# Mutations in a minibinder against a Methanothrix Mut7-C RNAse domain-containing protein

The target was the Mut7-C RNAse domain-containing protein from Methanothrix.

Target sequence: MLMRLGRWLRLAGHDVENPRSMSDVDLIAQAGDRRTLLTRDRSLAELCEREGVRCILIRSSHIDEQLREVRGRGIDLSLNPERCTICNGELLDMGNGRWMCSECGKIYWRGSHWRGIEARLRSLGS

Starting binder sequence: LKRELIRIIEKEAKITKRKGKKGDKRFERRLKRFARNLKKNLDHLIEFFRDEGIETEKERKRFIRKAFEKLREDYENGKLGGRHHRERLLV

Co-folded model of the target and the binder:
């Protein structure tokens, strides 16, 4: 399950596509040489290697470890919030550097809370 | 301060329900869930207000009202989407 990882990557400002019901061949063609494929499927990862498509095999099912894996492969995890990292709820744009989860009500802002989120992401890369 | 915030949250939820489409039970359930979760999360909300210097009842009410308005607006614009089952990502 990579839904949570995808939302963290979007929170970090990445352009993330979540392909639906797509064959391995079609998925590799869509990724081409411009995008990186993340998967937990070893067979797909091996096919990507043979076809020259950039791919990260995500080994862990735990989000913190998945984030370490992608950061270790060079993906920038700086915050640019669009989704709640806790519950995957969509963020309401409250303006003035503030966001609020539309599901759980968690607030993201630049003060001490923002630094806490950044510190969590930094500690994963340590 | 918690009793004040609960009062504000409940009032703004009622106002926002009236502004929604009549008989839209999906929105009504989403709105009730949002209000309930805010009330469960008062310590976090108080921490935010303290950190941001939001000190008066007027300021706190304005922030909470805006949250409910944004919830309704995003719901009505279809921005509050559904779930997708995913095993792979393109980045």

All structures and binding changes described here were predicted computationally, and none was measured in the laboratory.

## Glu52 to Arg and His84 to Asp

With Glu52 to Arg and His84 to Asp, the binder was predicted to bind less avidly than its parent, the starting design, which was retained. Glu52, in helix 3, had formed a salt bridge with target Arg98 and rested against Trp109, whereas loop residue His84 only grazed target Met3. The candidate could not be placed reliably. Repulsion between the new arginine and target Arg98 was a plausible cause, although neither mutation was tested alone.

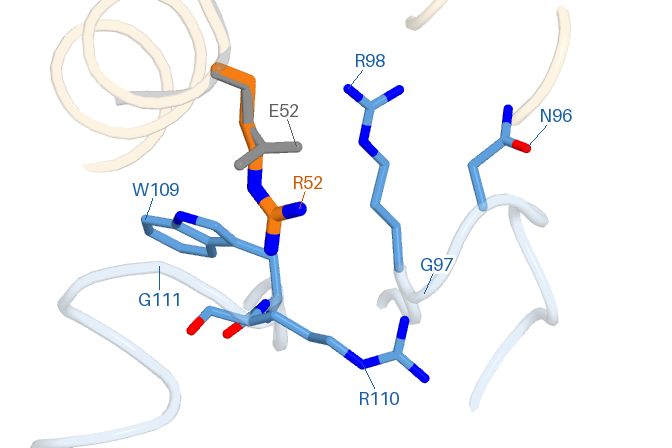
Glu52 to Arg, overlaid on the parent's pose near target Arg98 and Trp109, with the old side chain gray, the new one orange and target residues blue. Only one of the repeated predictions is pictured each time, with dashes for its possible hydrogen bonds; the text follows the consensus of the predictions, so the two can differ.

## Asn37 to Trp and Phe63 to Met

Asn37 to Trp with Phe63 to Met was flagged in the prediction as a possible affinity loss and was not kept. In helix 2, Asn37 had hydrogen-bonded to the backbone of target Glu103. In helix 4, Phe63 had covered a hydrophobic patch of target Met94, Met100 and Ile107. No dependable pose emerged, but either a bulky ring at the polar site or a flexible chain replacing the aromatic one could have spoiled the fit.

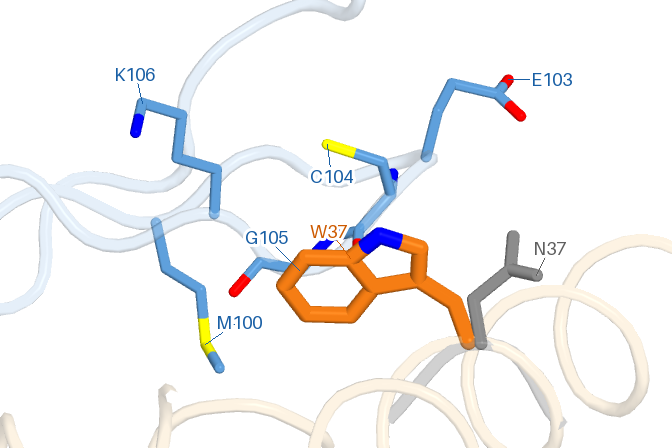
Asn37 to Trp, overlaid on the parent's pose near target Glu103 and Cys104.

## Phe63 to Glu and His85 to Ser

The candidate carrying Phe63 to Glu and His85 to Ser was predicted to bind worse and was discarded. Its binding geometry was uncertain. Loop residue His85 had only brushed target Met1, so the likelier explanation was the cost of burying a carboxylate against target Met94, Met100 and Ile107.

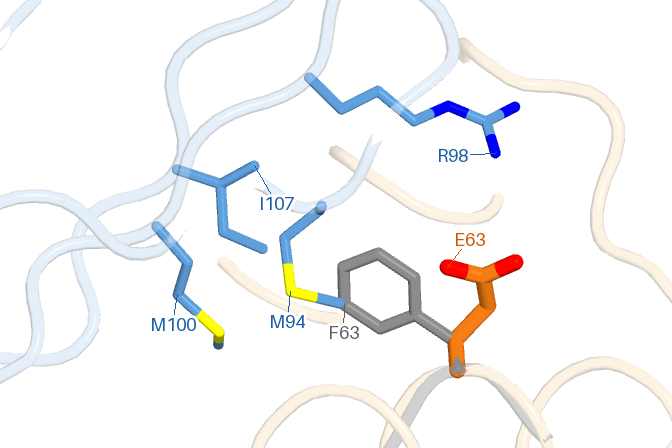
Phe63 to Glu, overlaid on the parent's pose near target Met94, Met100 and Ile107.

## Lys32 to Glu and Asp74 to Val

Predicted affinity after Lys32 to Glu and Asp74 to Val stood level with that of the parent, which was retained. Lys32, in helix 2, had no persistent partner on the target, while Asp74, in helix 4, lay against target Leu92. The candidate's placement was too uncertain to show whether valine made use of that hydrophobic neighbor.

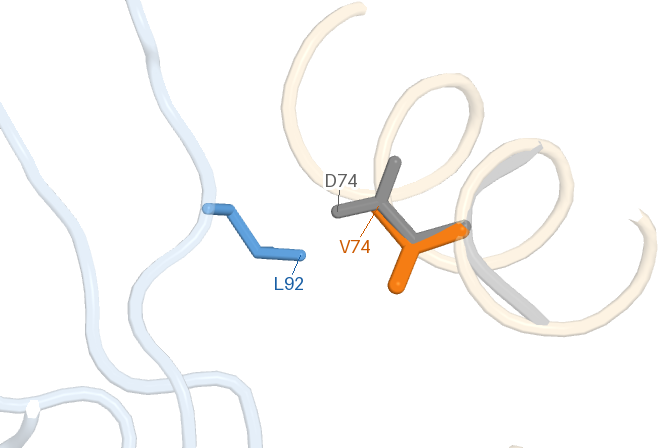
Asp74 to Val, overlaid on the parent's pose beside target Leu92.

## Gly82 to Ser

With Gly82 to Ser, the binder was expected to bind much as before. The loop glycine had made no lasting contact, and serine only skimmed target Arg83 and Glu90. The pose shifted and binder Leu71 reached target Leu92, but with no evident net benefit, and the mutation was not carried forward.

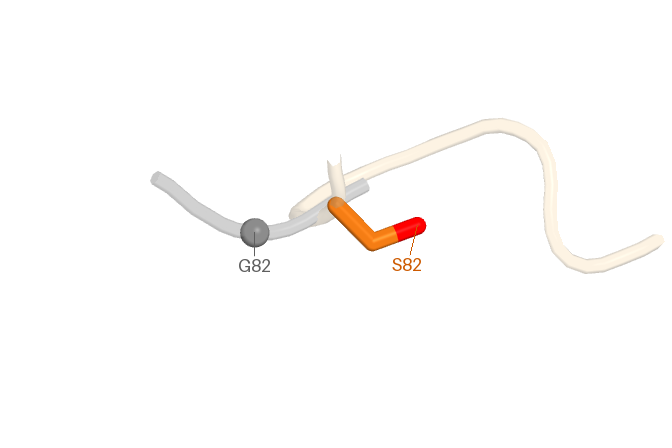
Gly82 to Ser, with the parent overlaid on the new pose and no target residue near enough to draw.

## Leu90 to Ile

Leu90 to Ile was flagged for a large predicted affinity gain, and this candidate became the parent. Leu90, in the binder's C-terminal strand, had paired its backbone with target Glu17 and contacted Pro19, Leu27, Gln30 and Leu37. Ile90 instead paired with target Thr36 and Leu38, and its side chain lay among target Pro19, Gln30, Ala31, Arg35 and Leu37.

The pose shifted as well. Binder Leu89 and Val91 now paired with target Glu17, while binder Arg86 gained a hydrogen bond to the backbone of target Ala12 and contacts with His14 and Asp76. Isoleucine branches at its beta carbon and favors extended strands, which may have promoted this arrangement. The gain probably reflected the reseating of the whole segment.

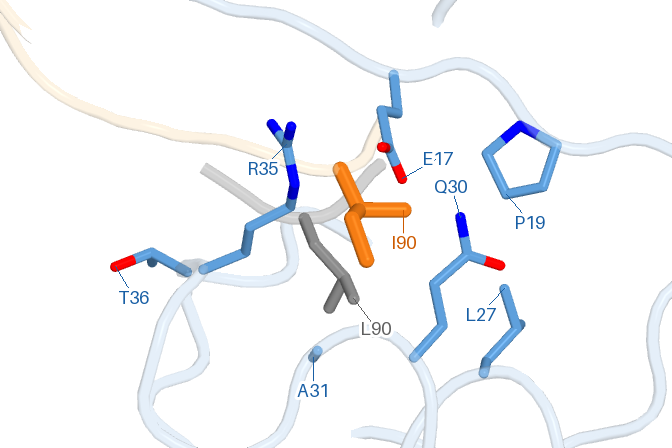
Leu90 to Ile among target Glu17, Pro19, Gln30, Ala31, Arg35 and Thr36.

## Asn41 to Ala and Gly81 to Lys

The candidate with the loop mutations Asn41 to Ala and Gly81 to Lys was modelled as binding about the same, so neither was kept. Asn41 had lightly touched target Cys104, Gly105 and Lys106, and alanine still grazed Cys104. Lys81 lost the hydrogen bond from the glycine backbone to target Glu90, suggesting that this bond contributed little.

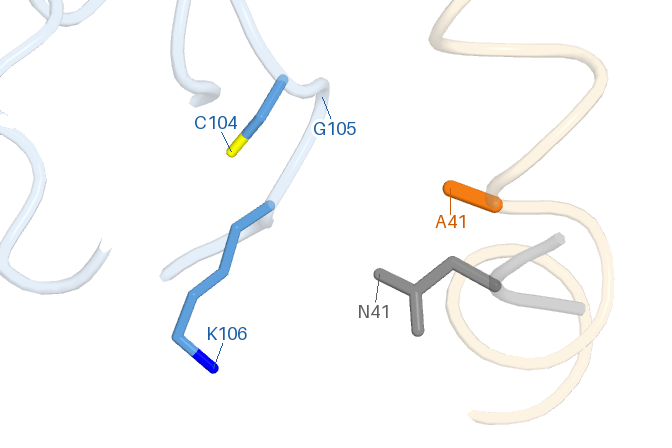
Asn41 to Ala beside target Cys104, Gly105 and Lys106.

## Leu38 to Met and Arg83 to Lys

Computed affinity after the binder mutations Leu38 to Met and Arg83 to Lys matched that of the parent, which stayed in place. In helix 2, methionine lay against target Met100 as leucine had, and the loop lysine remained at the fringe of target Glu90. Both mutations preserved the side chain's character, and a new hydrogen bond from binder His84 to target Arg83 brought no apparent advantage.

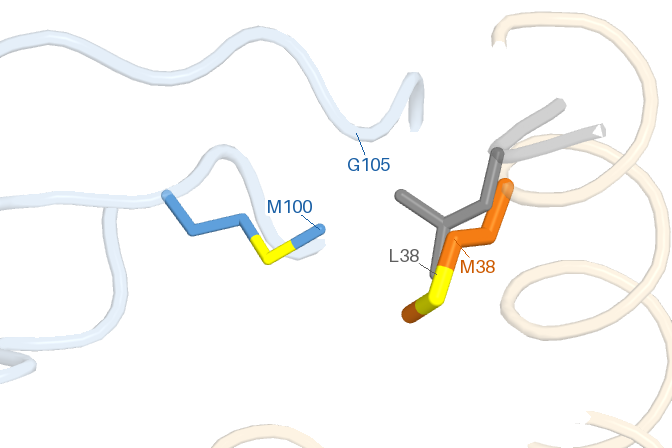
Binder Leu38 to Met beside target Met100 and Gly105.

## His84 to Asn and Arg86 to Tyr

With His84 to Asn and Arg86 to Tyr, the binder was predicted to bind far less avidly, and both were dropped. His84 had no stable contact in the parent. Arg86, in the same loop, had formed a salt bridge with target Asp76 and hydrogen bonds to Ala12 and Ser78. Tyrosine lacks the charge and the spread of hydrogen-bond donors that arginine offers, making it the likelier cause, although the candidate gave no reliable pose to confirm this.

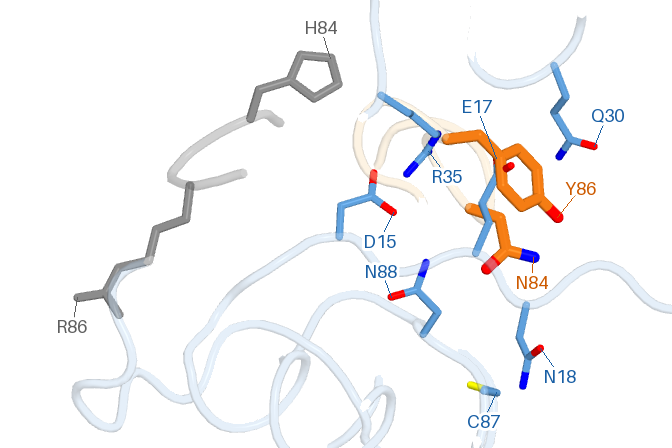
Arg86 to Tyr and His84 to Asn, overlaid on the parent's pose with target Asp15, Glu17, Asn18 and Arg35.

## Gly81 to Thr and Val91 to Thr

Gly81 to Thr with Val91 to Thr registered as probably neutral for predicted affinity and was not adopted. Thr81 lost the backbone hydrogen bond to target Glu90. At the C-terminus, Thr91 gave up valine's contacts with target Gly6 and Val16, but kept the backbone pairing with Glu17 and added hydrogen bonds to Glu17 and Asn18. The polar gains may have offset the reduced packing.

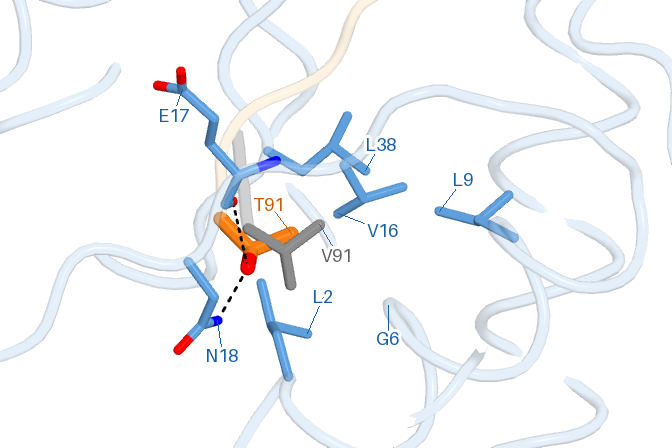
Val91 to Thr among target Leu2, Val16, Glu17, Asn18 and Leu38.

## Lys70 to Phe and Leu71 to Ser

The candidate combining Lys70 to Phe and Leu71 to Ser was predicted to bind far worse and was rejected. Both original residues, in helix 4, had leaned on target Leu92, and their replacements could not be positioned with confidence. Serine may have removed hydrophobic support for the helix, or the rigid phenyl ring may have fitted poorly where lysine could bend.

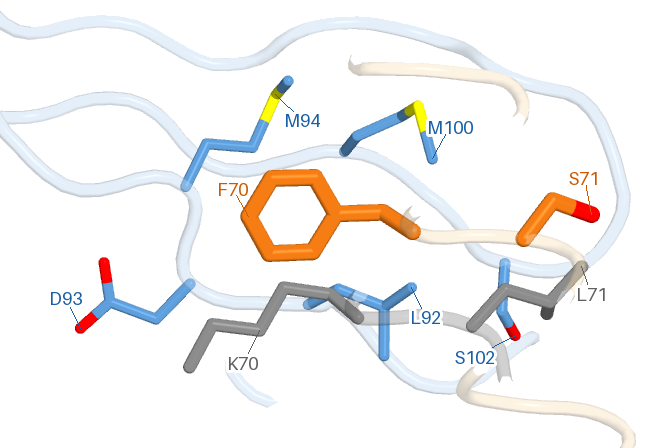
Lys70 to Phe and Leu71 to Ser near target Leu92, Asp93 and Met94.

## His44 to Lys and Leu89 to Ile

Modelled affinity after His44 to Lys and Leu89 to Ile stood level with the parent's, and neither was retained. His44, in helix 3, had contacted target Lys106, Ile107 and Trp109 and hydrogen-bonded to the Ile107 backbone, whereas lysine held none of these. In the strand, Ile89 preserved the pairing with target Asp15 and Glu17 and most of leucine's packing. The contacts did not explain why losing the histidine was tolerated.

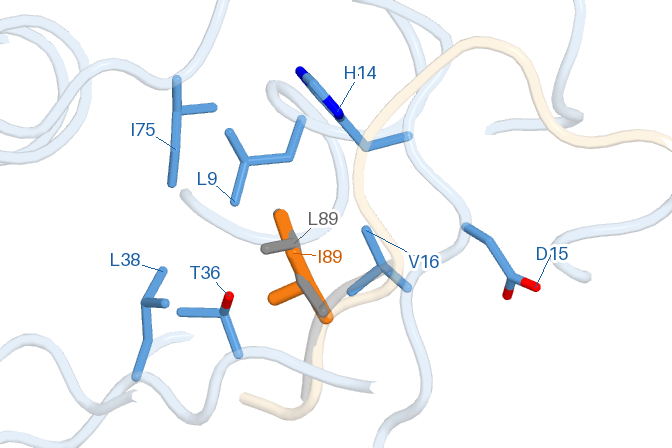
Leu89 to Ile among target Leu9, His14, Val16 and Leu38.

## Leu45 to Arg and Phe48 to His

With Leu45 to Arg and Phe48 to His, both in helix 3, the binder was expected to bind as before, and the parent was kept. Phe48 had spanned target Arg98, Ile107 and Trp109, but histidine reached only Ile107. Leu45 had scarcely met the target, while arginine hydrogen-bonded to the backbone of target Gly105. This bond and new contacts from helix 2 may have compensated for the lost packing.

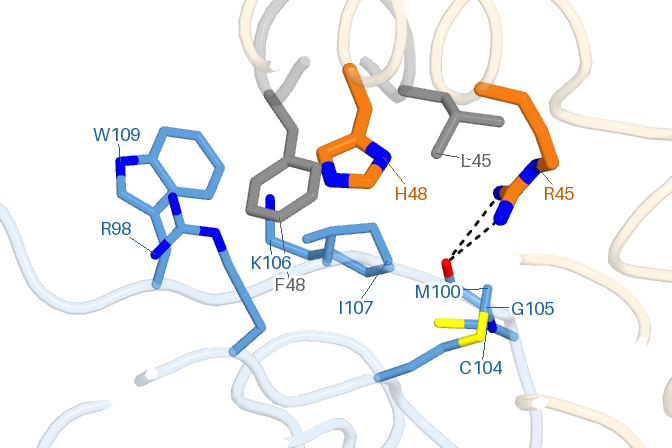
Phe48 to His and Leu45 to Arg near target Arg98, Gly105, Ile107 and Trp109.

## Arg86 to Thr

Arg86 to Thr was flagged for a predicted affinity loss and was discarded. The short threonine made no sustained contact, forfeiting the salt bridge with target Asp76 and the hydrogen bonds to Ala12 and Ser78. Binder Arg88 also lost its salt bridge with target Asp15. This single mutation isolated position 86 and suggested that arginine's reach and charge anchored the loop.

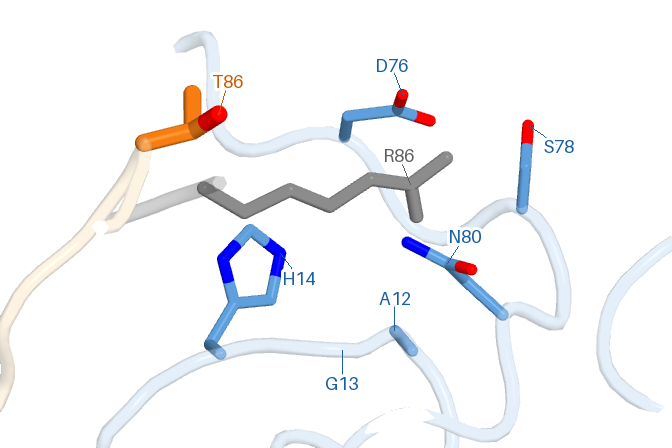
Arg86 to Thr near target Ala12, His14, Asp76 and Ser78.

## His85 to Arg

The His85 to Arg candidate was computed to bind about the same and was not carried forward. Both side chains only brushed target Glu82. No salt bridge formed despite the opposite charges, consistent with a peripheral loop position.

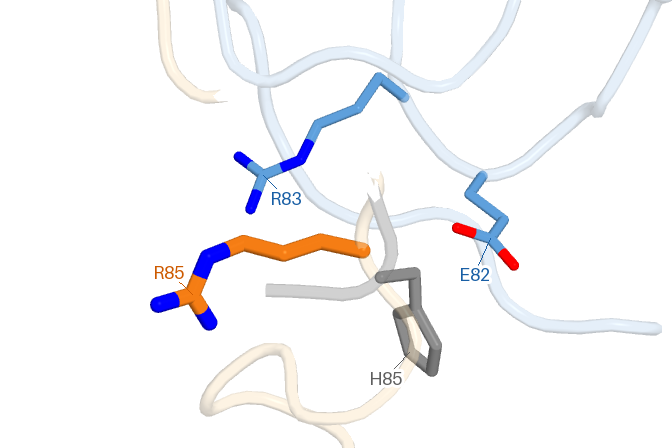
His85 to Arg near target Glu82 and Arg83.

## Lys70 to Arg and Leu71 to Glu

Predicted affinity after Lys70 to Arg and Leu71 to Glu stood far below that of the parent, which was retained. Both positions had contacted target Leu92, and the candidate had no trustworthy pose. Because lysine to arginine is conservative, and the earlier candidate with Ser71 had also fared badly, loss of the hydrophobic Leu71 was the simplest shared explanation. A role for position 70 could not be excluded.

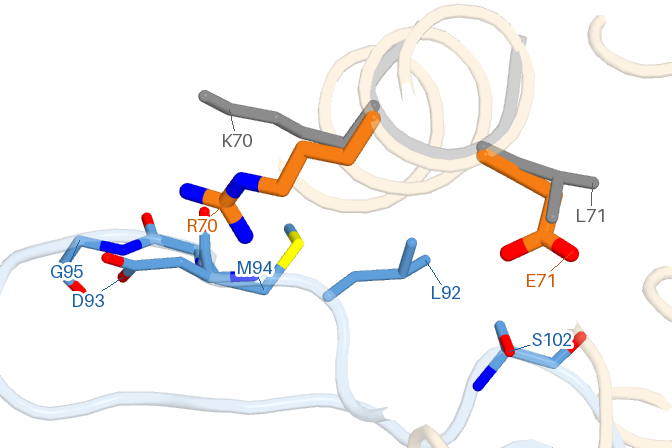
Lys70 to Arg and Leu71 to Glu, overlaid on the parent's pose near target Leu92, Asp93 and Met94.

## Phe63 to Arg and Lys79 to Arg

With Phe63 to Arg and Lys79 to Arg, the binder was predicted to bind far less avidly, and the pair was rejected. Phe63 had rested on target Met94 and Ile107, while loop residue Lys79 hardly reached target Glu90. The complex could not be modelled reliably. Together with the glutamate candidate, this suggested that the patch facing position 63 disfavored a charge of either sign.

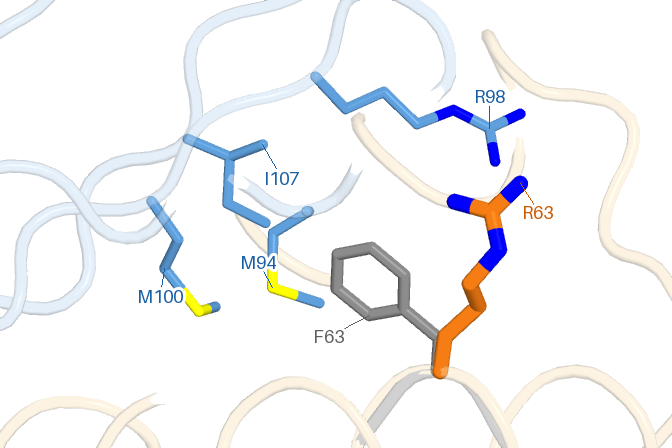
Phe63 to Arg, overlaid on the parent's pose near target Met94, Arg98, Met100 and Ile107.

## Phe34 to Met and Val91 to Ala

Phe34 to Met with Val91 to Ala was flagged for a predicted affinity gain, and both were kept. In helix 2, Met34 retained phenylalanine's contact with target Ser102 but not with Met100. Ala91 shed valine's packing against target Leu2, Gly6, Val16 and Leu38, while its backbone stayed paired with Glu17 and gained a hydrogen bond to Asn18. Elsewhere, binder Ala67 reached target Met100, and binder Arg86 settled against target Ala12. The less bulky side chains may have allowed closer seating, but neither mutation could be credited alone.

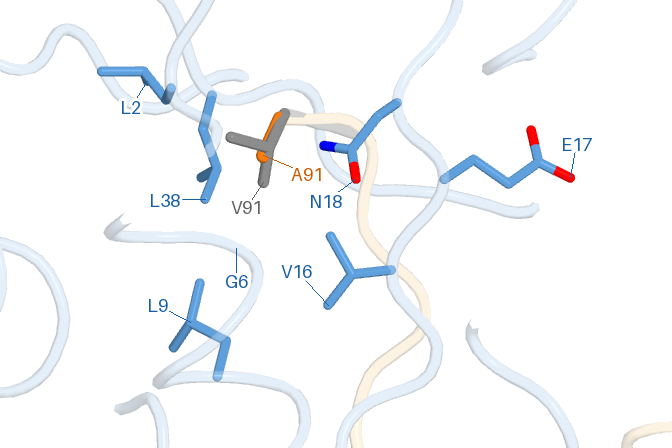
Val91 to Ala among target Leu2, Val16, Glu17, Asn18 and Leu38.

## Final design and the target's preferences

The best design combined Leu90 to Ile, Phe34 to Met and Val91 to Ala. It was predicted to bind far better than the starting design, with a confidently modelled interface.

Final binder sequence: LKRELIRIIEKEAKITKRKGKKGDKRFERRLKRMARNLKKNLDHLIEFFRDEGIETEKERKRFIRKAFEKLREDYENGKLGGRHHRERLIA

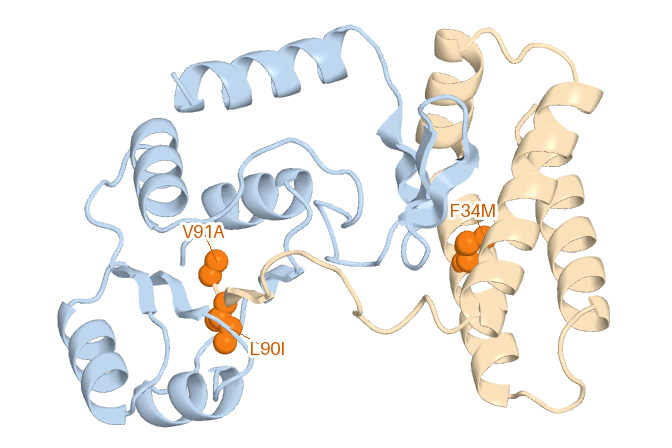
The whole final complex, with the target pale blue, the binder pale orange and side chains that differ from the start shown as orange spheres.

The predictions favored a binder that engaged two regions of the target. At the first, binder residues 87 to 91 paired through their backbone with target Asp15, Glu17, Thr36 and Leu38. Isoleucine was strongly preferred to leucine at binder position 90, either appeared to suit position 89, and position 91 needed no large side chain. Just before this strand, position 86 favored arginine, which could reach target Asp76, Ala12 and Ser78.

At the second region, the binder's helices covered target Leu92, Met94, Met100, Ile107 and Trp109. Here the predictions favored keeping the binder's aromatic Phe63, hydrophobic Leu71 alongside Lys70, acidic Glu52 opposite target Arg98, and possibly the small polar Asn37, although all of this evidence came from paired mutations. Binder positions 44, 48, 81, 82 and 85 were among those that tolerated the replacements tried, without benefit. The predictions argued against a charge at position 63, a polar residue at 71, a positive charge at 52 and the loss of arginine at 86.